# Side-chain swaps in a nanobody against an MD-2-related protein

The target was an MD-2-related lipid-recognition domain-containing protein from Streptomycetaceae.

Target sequence: MAITWTNAGSSDHLKVSDVSFDPQTPVKGKDLTVTLTGTLNTDVTSGEARSTLKYGIITVLKQNEPLDAAAAGPYAPQIVIPIPADSPSGSYMGSVGLTDQNDQEIACINLSLSLS

Starting nanobody, numbered sequentially along the chain: QVQLVESGGGSVQAGGSLRLSCAASGSSISTYTVGWYRQAPGKQRELVAAILSDGRTHYADFVKGRFTISRDNAKNTVYLQMNSLKPEDTAVYYCKAQEVYVDRGRRAIAYWGQGTQVTVSS

Co-folded model of the target and the binder:
Amino acid sequence: MAITWTNAGSSDHLKVSDVSFDPQTPVKGKDLTVTLTGTLNTDVTSGEARSTLKYGIITVLKQNEPLDAAAAGPYAPQIVIPIPADSPSGSYMGSVGLTDQNDQEIACINLSLSLS
Amino acid sequence: QVQLVESGGGSVQAGGSLRLSCAASGSSISTYTVGWYRQAPGKQRELVAAILSDGRTHYADFVKGRFTISRDNAKNTVYLQMNSLKPEDTAVYYCKAQEVYVDRGRRAIAYWGQGTQVTVSS
């Protein structure tokens, strides 16, 4: 099953043009790399990447990773989501949110995926 | 560091009841989502029930009102009351405590117990 995504951001510094996934079919116990491709409208000196994966109301993964500095212009940050090997099979909702040094939103996307 | 120890498993005839306990030590699990999982031989481990820190609960469809999960934060313990047991409920039952809040630069950690055997005979 392919991963789908929607843009959930509202005053984003990153104008997301595409989101890609490696692997394209998520696998229990393997890293899922999410790449947000777009154009950054301001410099980012530091920040956070927040990832959440939920099975219904149950959080199965939550993480905060530091975000590297980047100059305005083309920008394609990668966020690694380590899918737990013990994840139940079924449908998941996820999110990836990026914030800058001023706690302002860089980007926010929602994910929909299935684990078998 | 959290350590989980399940107890309360055993053998029971169909229609019977068992109460499983998941006792945590090392740190409080009051802010964790705690779940019960089960694994029968040759099958994947599957979620049975979970309870969030705010008391909301989730049950797998196969439970059909027969099991109740509850939390006693004063005893740092989570329970699974299992009623109307069926032979297909036979499995090793595991407790999992999942962190849901993380500080910057961290990943949420999950802890597992060693499991307790539940055997339901006809």

Every structure and binding effect described here was computed, and none was measured.

## R104->G

Benchmarked against the running best, at this point the starting design, the R104->G candidate ranked far lower for predicted binding. In the binder's CDR3 loop, R104 had lain against target E48 and formed a salt bridge with it. Glycine can do neither, and no reliable pose emerged, so that contact probably mattered in this version of the loop.

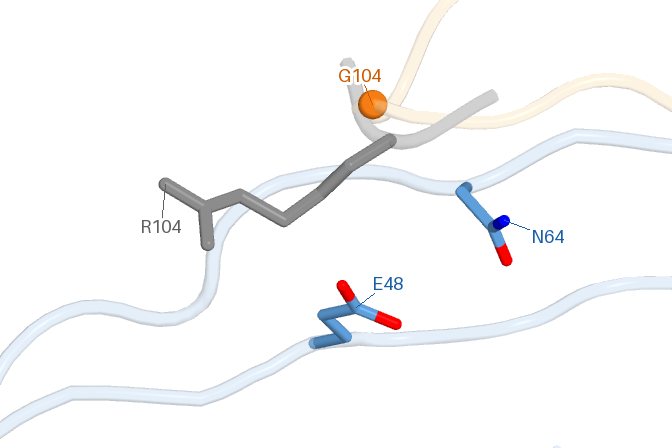
R104->G overlaid on the earlier pose near target E48 and N64, with the old side chain gray, the new one orange and target residues blue. Each close-up shows one of several predicted models, with close polar atoms joined by dashes; the text follows the consensus of the predictions, so the two can differ.

## D103->I and R104->Q

The binder was altered by D103->I and R104->Q, and its predicted grip loosened sharply. D103 had only grazed target N64. Neutral glutamine could not reproduce the salt bridge to target E48, a plausible cause, although the placement was uncertain and the isoleucine may have contributed.

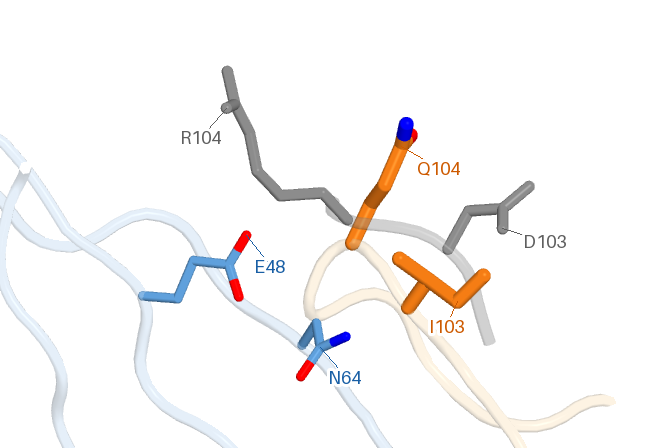
D103->I and R104->Q overlaid on the earlier pose, beside target E48 and N64.

## Q98->Y and R107->L

Carrying Q98->Y and R107->L in CDR3, the binder was predicted to bind far worse than the running best. Q98 had brushed target T59 and V60, while R107 had hydrogen-bonded to target Q63 and rested on Q63 and P82. Leucine's side chain cannot make that bond, and tyrosine adds bulk. Without a trustworthy pose, either swap could have been responsible.

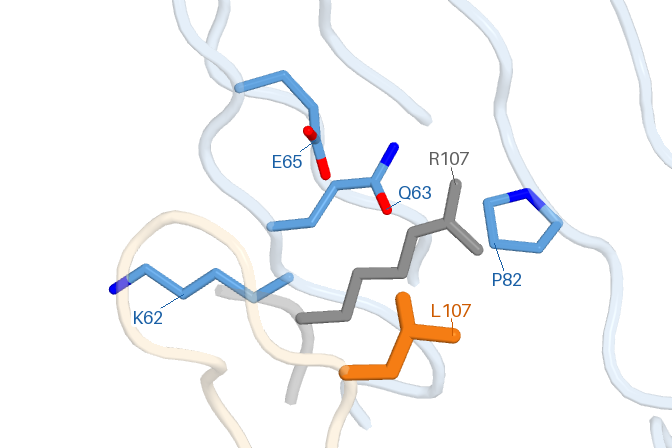
R107->L with target K62, Q63, E65 and P82.

## R104->Y and G105->Y

Next came R104->Y with G105->Y, and this candidate was predicted to bind more strongly than the running best. Position 104 gave up its salt bridge and merely skimmed target N64. Position 105 traded a backbone hydrogen bond to N64 for a broad contact with target E48, N64, E65 and P66. Binder V100 also settled against target T59.

An aromatic ring can lie across proline and the carbon stems of polar side chains, which may be how the loop managed without its arginine. Both swaps were carried forward.

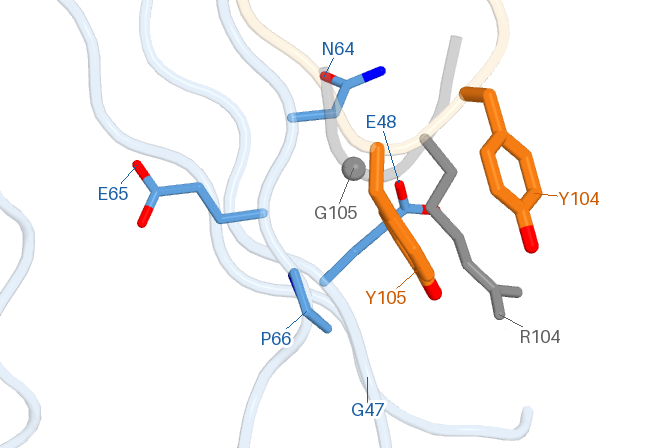
R104->Y and G105->Y among target G47, E48, N64, E65 and P66.

## R106->K

As a result of R106->K, predicted affinity was lost. Lysine preserved both the positive charge and the backbone hydrogen bond to target N64. Yet binder Y105 came away from target E48 and N64, and binder R107 lost its hydrogen bond to target Q63. The arginine may therefore have helped position its neighbors.

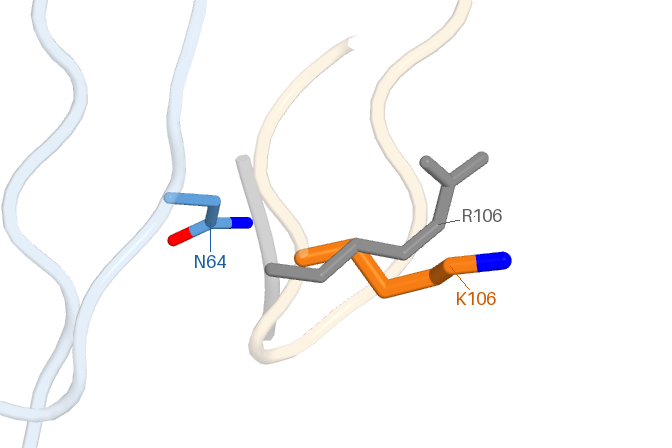
R106->K beside target N64.

## V100->S

Against the running best, the V100->S candidate ranked lower for predicted binding. Valine had rested on target T59, whereas serine made only a glancing contact with target K62. A smaller, polar side chain presumably gave up useful nonpolar packing.

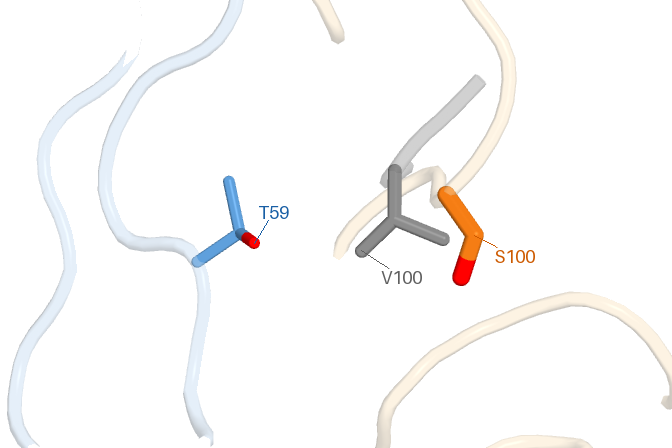
V100->S beside target T59.

## R106->S and A108->D

The binder received R106->S and A108->D, and its modelled grip loosened. The original residues had made backbone hydrogen bonds to target N64 and K62, respectively, much as neighboring strands pair in a sheet. Both bonds disappeared, along with A108's packing on K62.

Binder Q98 found the backbone of target V60, and binder V100 and V102 met K62. But Y105 and R107 shed the same contacts as with R106->K, suggesting that the loop had slipped.

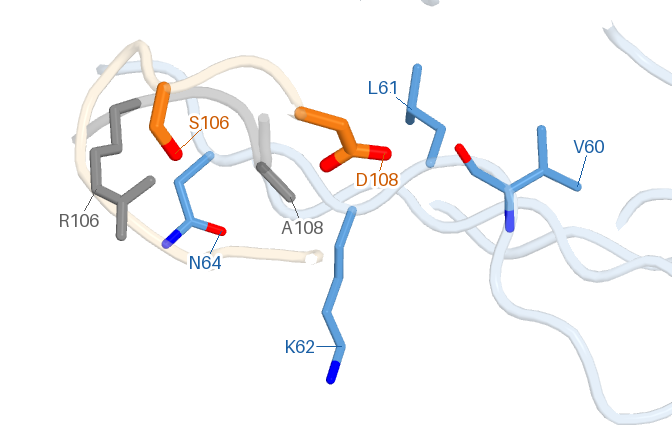
R106->S and A108->D along target V60, L61, K62 and N64.

## A50->Y and V102->Y

With A50->Y and V102->Y, the binder was expected to bind far worse than the running best. A50, in CDR2, had sat against target I58, and V102 had lightly touched target K62 and N64. Either large ring might have crowded the interface, but no dependable pose showed whether one did.

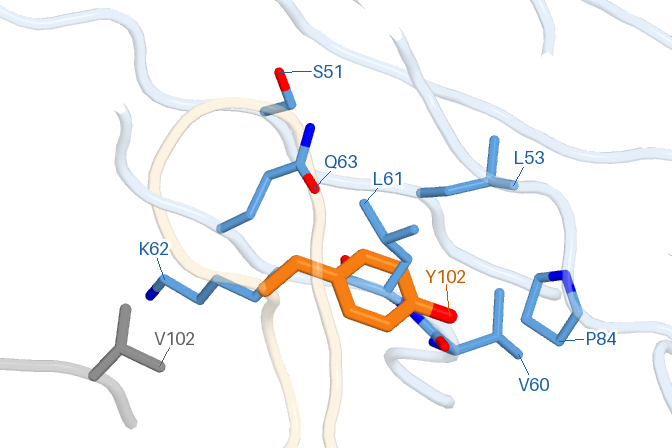
V102->Y overlaid on the earlier pose, with target residues including V60, L61, K62 and Q63.

## L52->I and Y104->H

The candidate combining L52->I and Y104->H was predicted to bind more strongly than the running best. In CDR2, isoleucine lay against target I57 as leucine had, and binder R56 now joined it there. Histidine, like tyrosine, only grazed target N64. Fuller coverage of the hydrophobic I57 may have helped, though neither swap was tested alone. Both were kept.

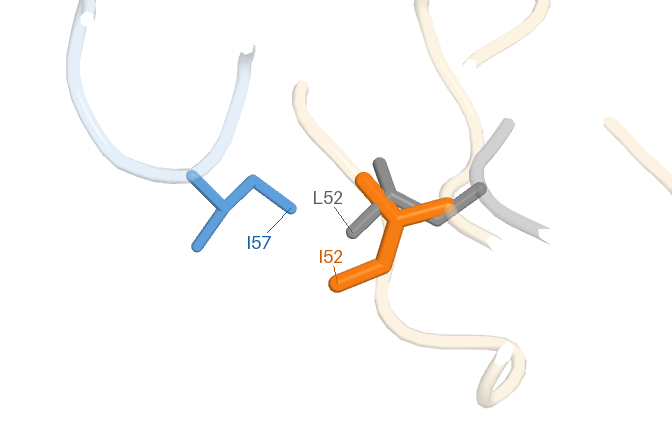
L52->I beside target I57.

## R56->E and Y105->Q

Following R56->E and Y105->Q, a great deal of predicted affinity was lost. The first swap shortened a side chain lying on target I57 and reversed its charge. The second removed the ring spanning target E48, N64, E65 and P66. The candidate could not be placed reliably, and either change might account for the drop.

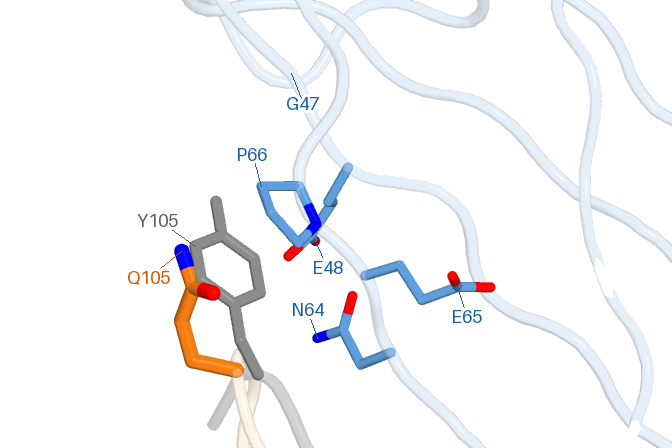
Y105->Q overlaid on the earlier pose, among target G47, E48, N64, E65 and P66.

## V100->G and Y105->G

Compared with the running best, the candidate with V100->G and Y105->G ranked far lower for predicted binding. Position 100 left target T59, position 105 exchanged its broad packing for the old backbone bond to target N64, and binder A108 stopped packing against target K62.

Binder H104 did reach target E48 with a hydrogen bond, and binder V102 met K62. These gains apparently could not offset two missing side chains and a probably floppier loop.

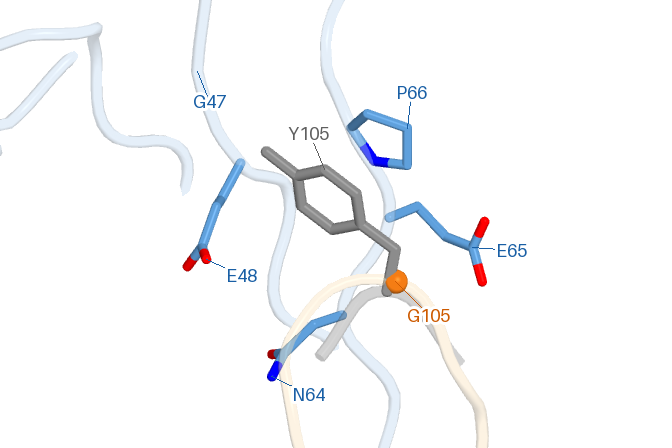
Y105->G with target G47, E48, N64, E65 and P66.

## Y105->A and R106->M

The binder was changed by Y105->A and R106->M, and its computed grip weakened greatly. Alanine scarcely reached target E65, and methionine held no lasting contact. The backbone bonds from binder 106 and 108 to target N64 and K62 both vanished. Binder R107 stopped resting on target Q63 and formed a salt bridge with target D31, so the loop seemed to have abandoned its strand pairing.

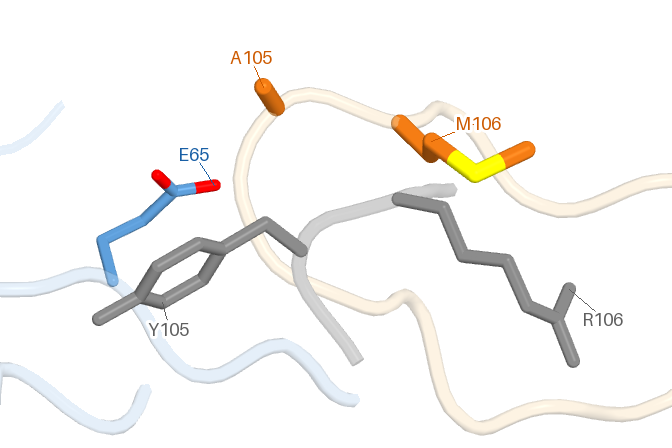
Y105->A and R106->M near target E65, with the old binder overlaid on the new pose.

## V100->W and A108->W

Carrying V100->W and A108->W, the binder was predicted to bind worse than the running best. Both tryptophans found target surface, W100 on K62 and Q63, and W108 on T59 and L61. However, position 108 lost its backbone bond to K62, and binder Y105 lifted off target E48, N64 and E65. The added bulk seemingly displaced more valuable contacts.

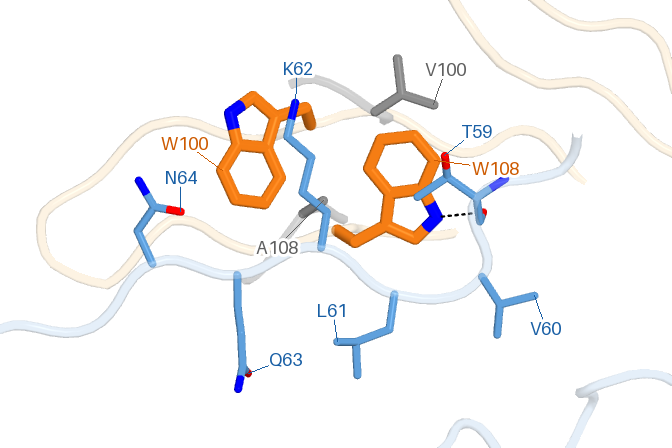
V100->W and A108->W along target residues T59 through N64.

## A50->Y and V102->N

When A50->Y was paired with V102->N, the candidate was predicted to bind much less strongly than the running best, and its pose was unresolved. A50 had been touching target I58, and V102 now lay on target Q63. Two large drops shared A50->Y, hinting at limited room beside I58, but both candidates had also lost V102.

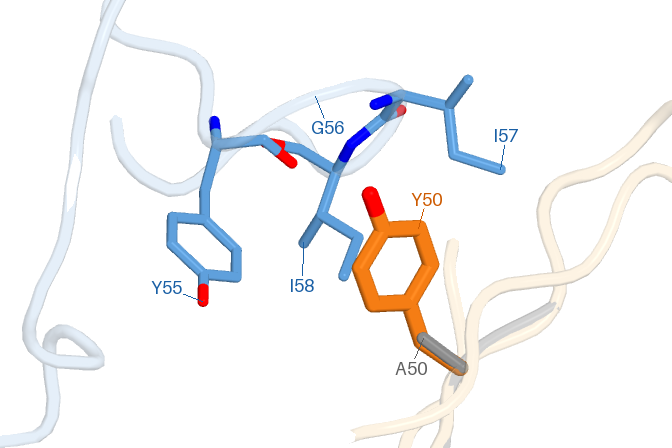
A50->Y overlaid on the earlier pose, next to target Y55, G56, I57 and I58.

## T33->D

As a result of T33->D, predicted affinity was gained. This CDR1 threonine had only brushed target I58. Aspartate hydrogen-bonded to both the backbone and the side chain of target T59, while binder I52 gained contact with I58 and binder Q98 with T59. A carboxylate accepts hydrogen bonds well, and here it probably anchored an exposed strand edge. The swap was carried forward.

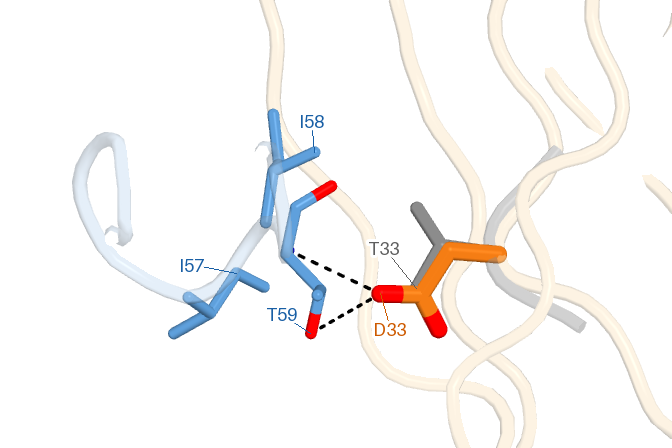
T33->D beside target I57, I58 and T59.

## Q98->H

Benchmarked against the running best, the Q98->H candidate ranked far lower for predicted binding. Glutamine had been nestled against target T59, and with histidine no credible pose was found. Together with the earlier tyrosine candidate, this suggested that a rigid ring fitted poorly here.

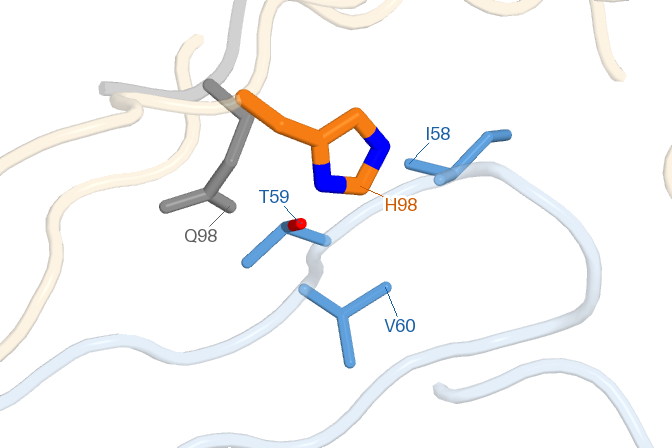
Q98->H beside target I58, T59 and V60.

## What this target wants from a binder

The best design overall carried T33->D, L52->I, R104->H and G105->Y. It ranked far above the start for predicted binding, and its interface was modelled with confidence.

Final sequence: QVQLVESGGGSVQAGGSLRLSCAASGSSISTYDVGWYRQAPGKQRELVAAIISDGRTHYADFVKGRFTISRDNAKNTVYLQMNSLKPEDTAVYYCKAQEVYVDHYRRAIAYWGQGTQVTVSS

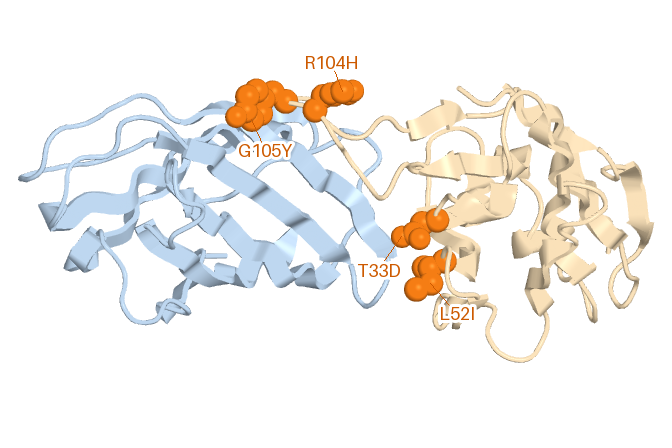
The final complex, with the target pale blue, the binder pale orange and the side chains that differ from the start as orange spheres.

The predictions favored a CDR3 running alongside the target strand, with binder R106 and A108 bonded through their backbones to target N64 and K62, and binder R107 holding target Q63 and P82. They favored a broad aromatic side chain at binder 105, over target N64, E65 and P66. With that tyrosine present, binder 104 could do without its salt bridge.

Around target T59, they favored a hydrogen-bond acceptor, aspartate, at binder 33 and glutamine at 98, with valine retained at 100 and 102. Target I57 and I58 were covered by the binder's small A50, branched I52, R56 and H58. Further contacts were never varied: binder L47 on target Y55 and P88, binder K96 and W112 on target D86, and binder Q44 on target K28.

The predictions argued against rings at binder 98, shrinking 100 or 105, and replacing R106 even with lysine. More tentatively, since the swaps came in pairs, they discouraged bulk at 50 and 108 and acidic residues at 56 and 108. Above all, they favored adding contacts while leaving the CDR3 strand pairing intact.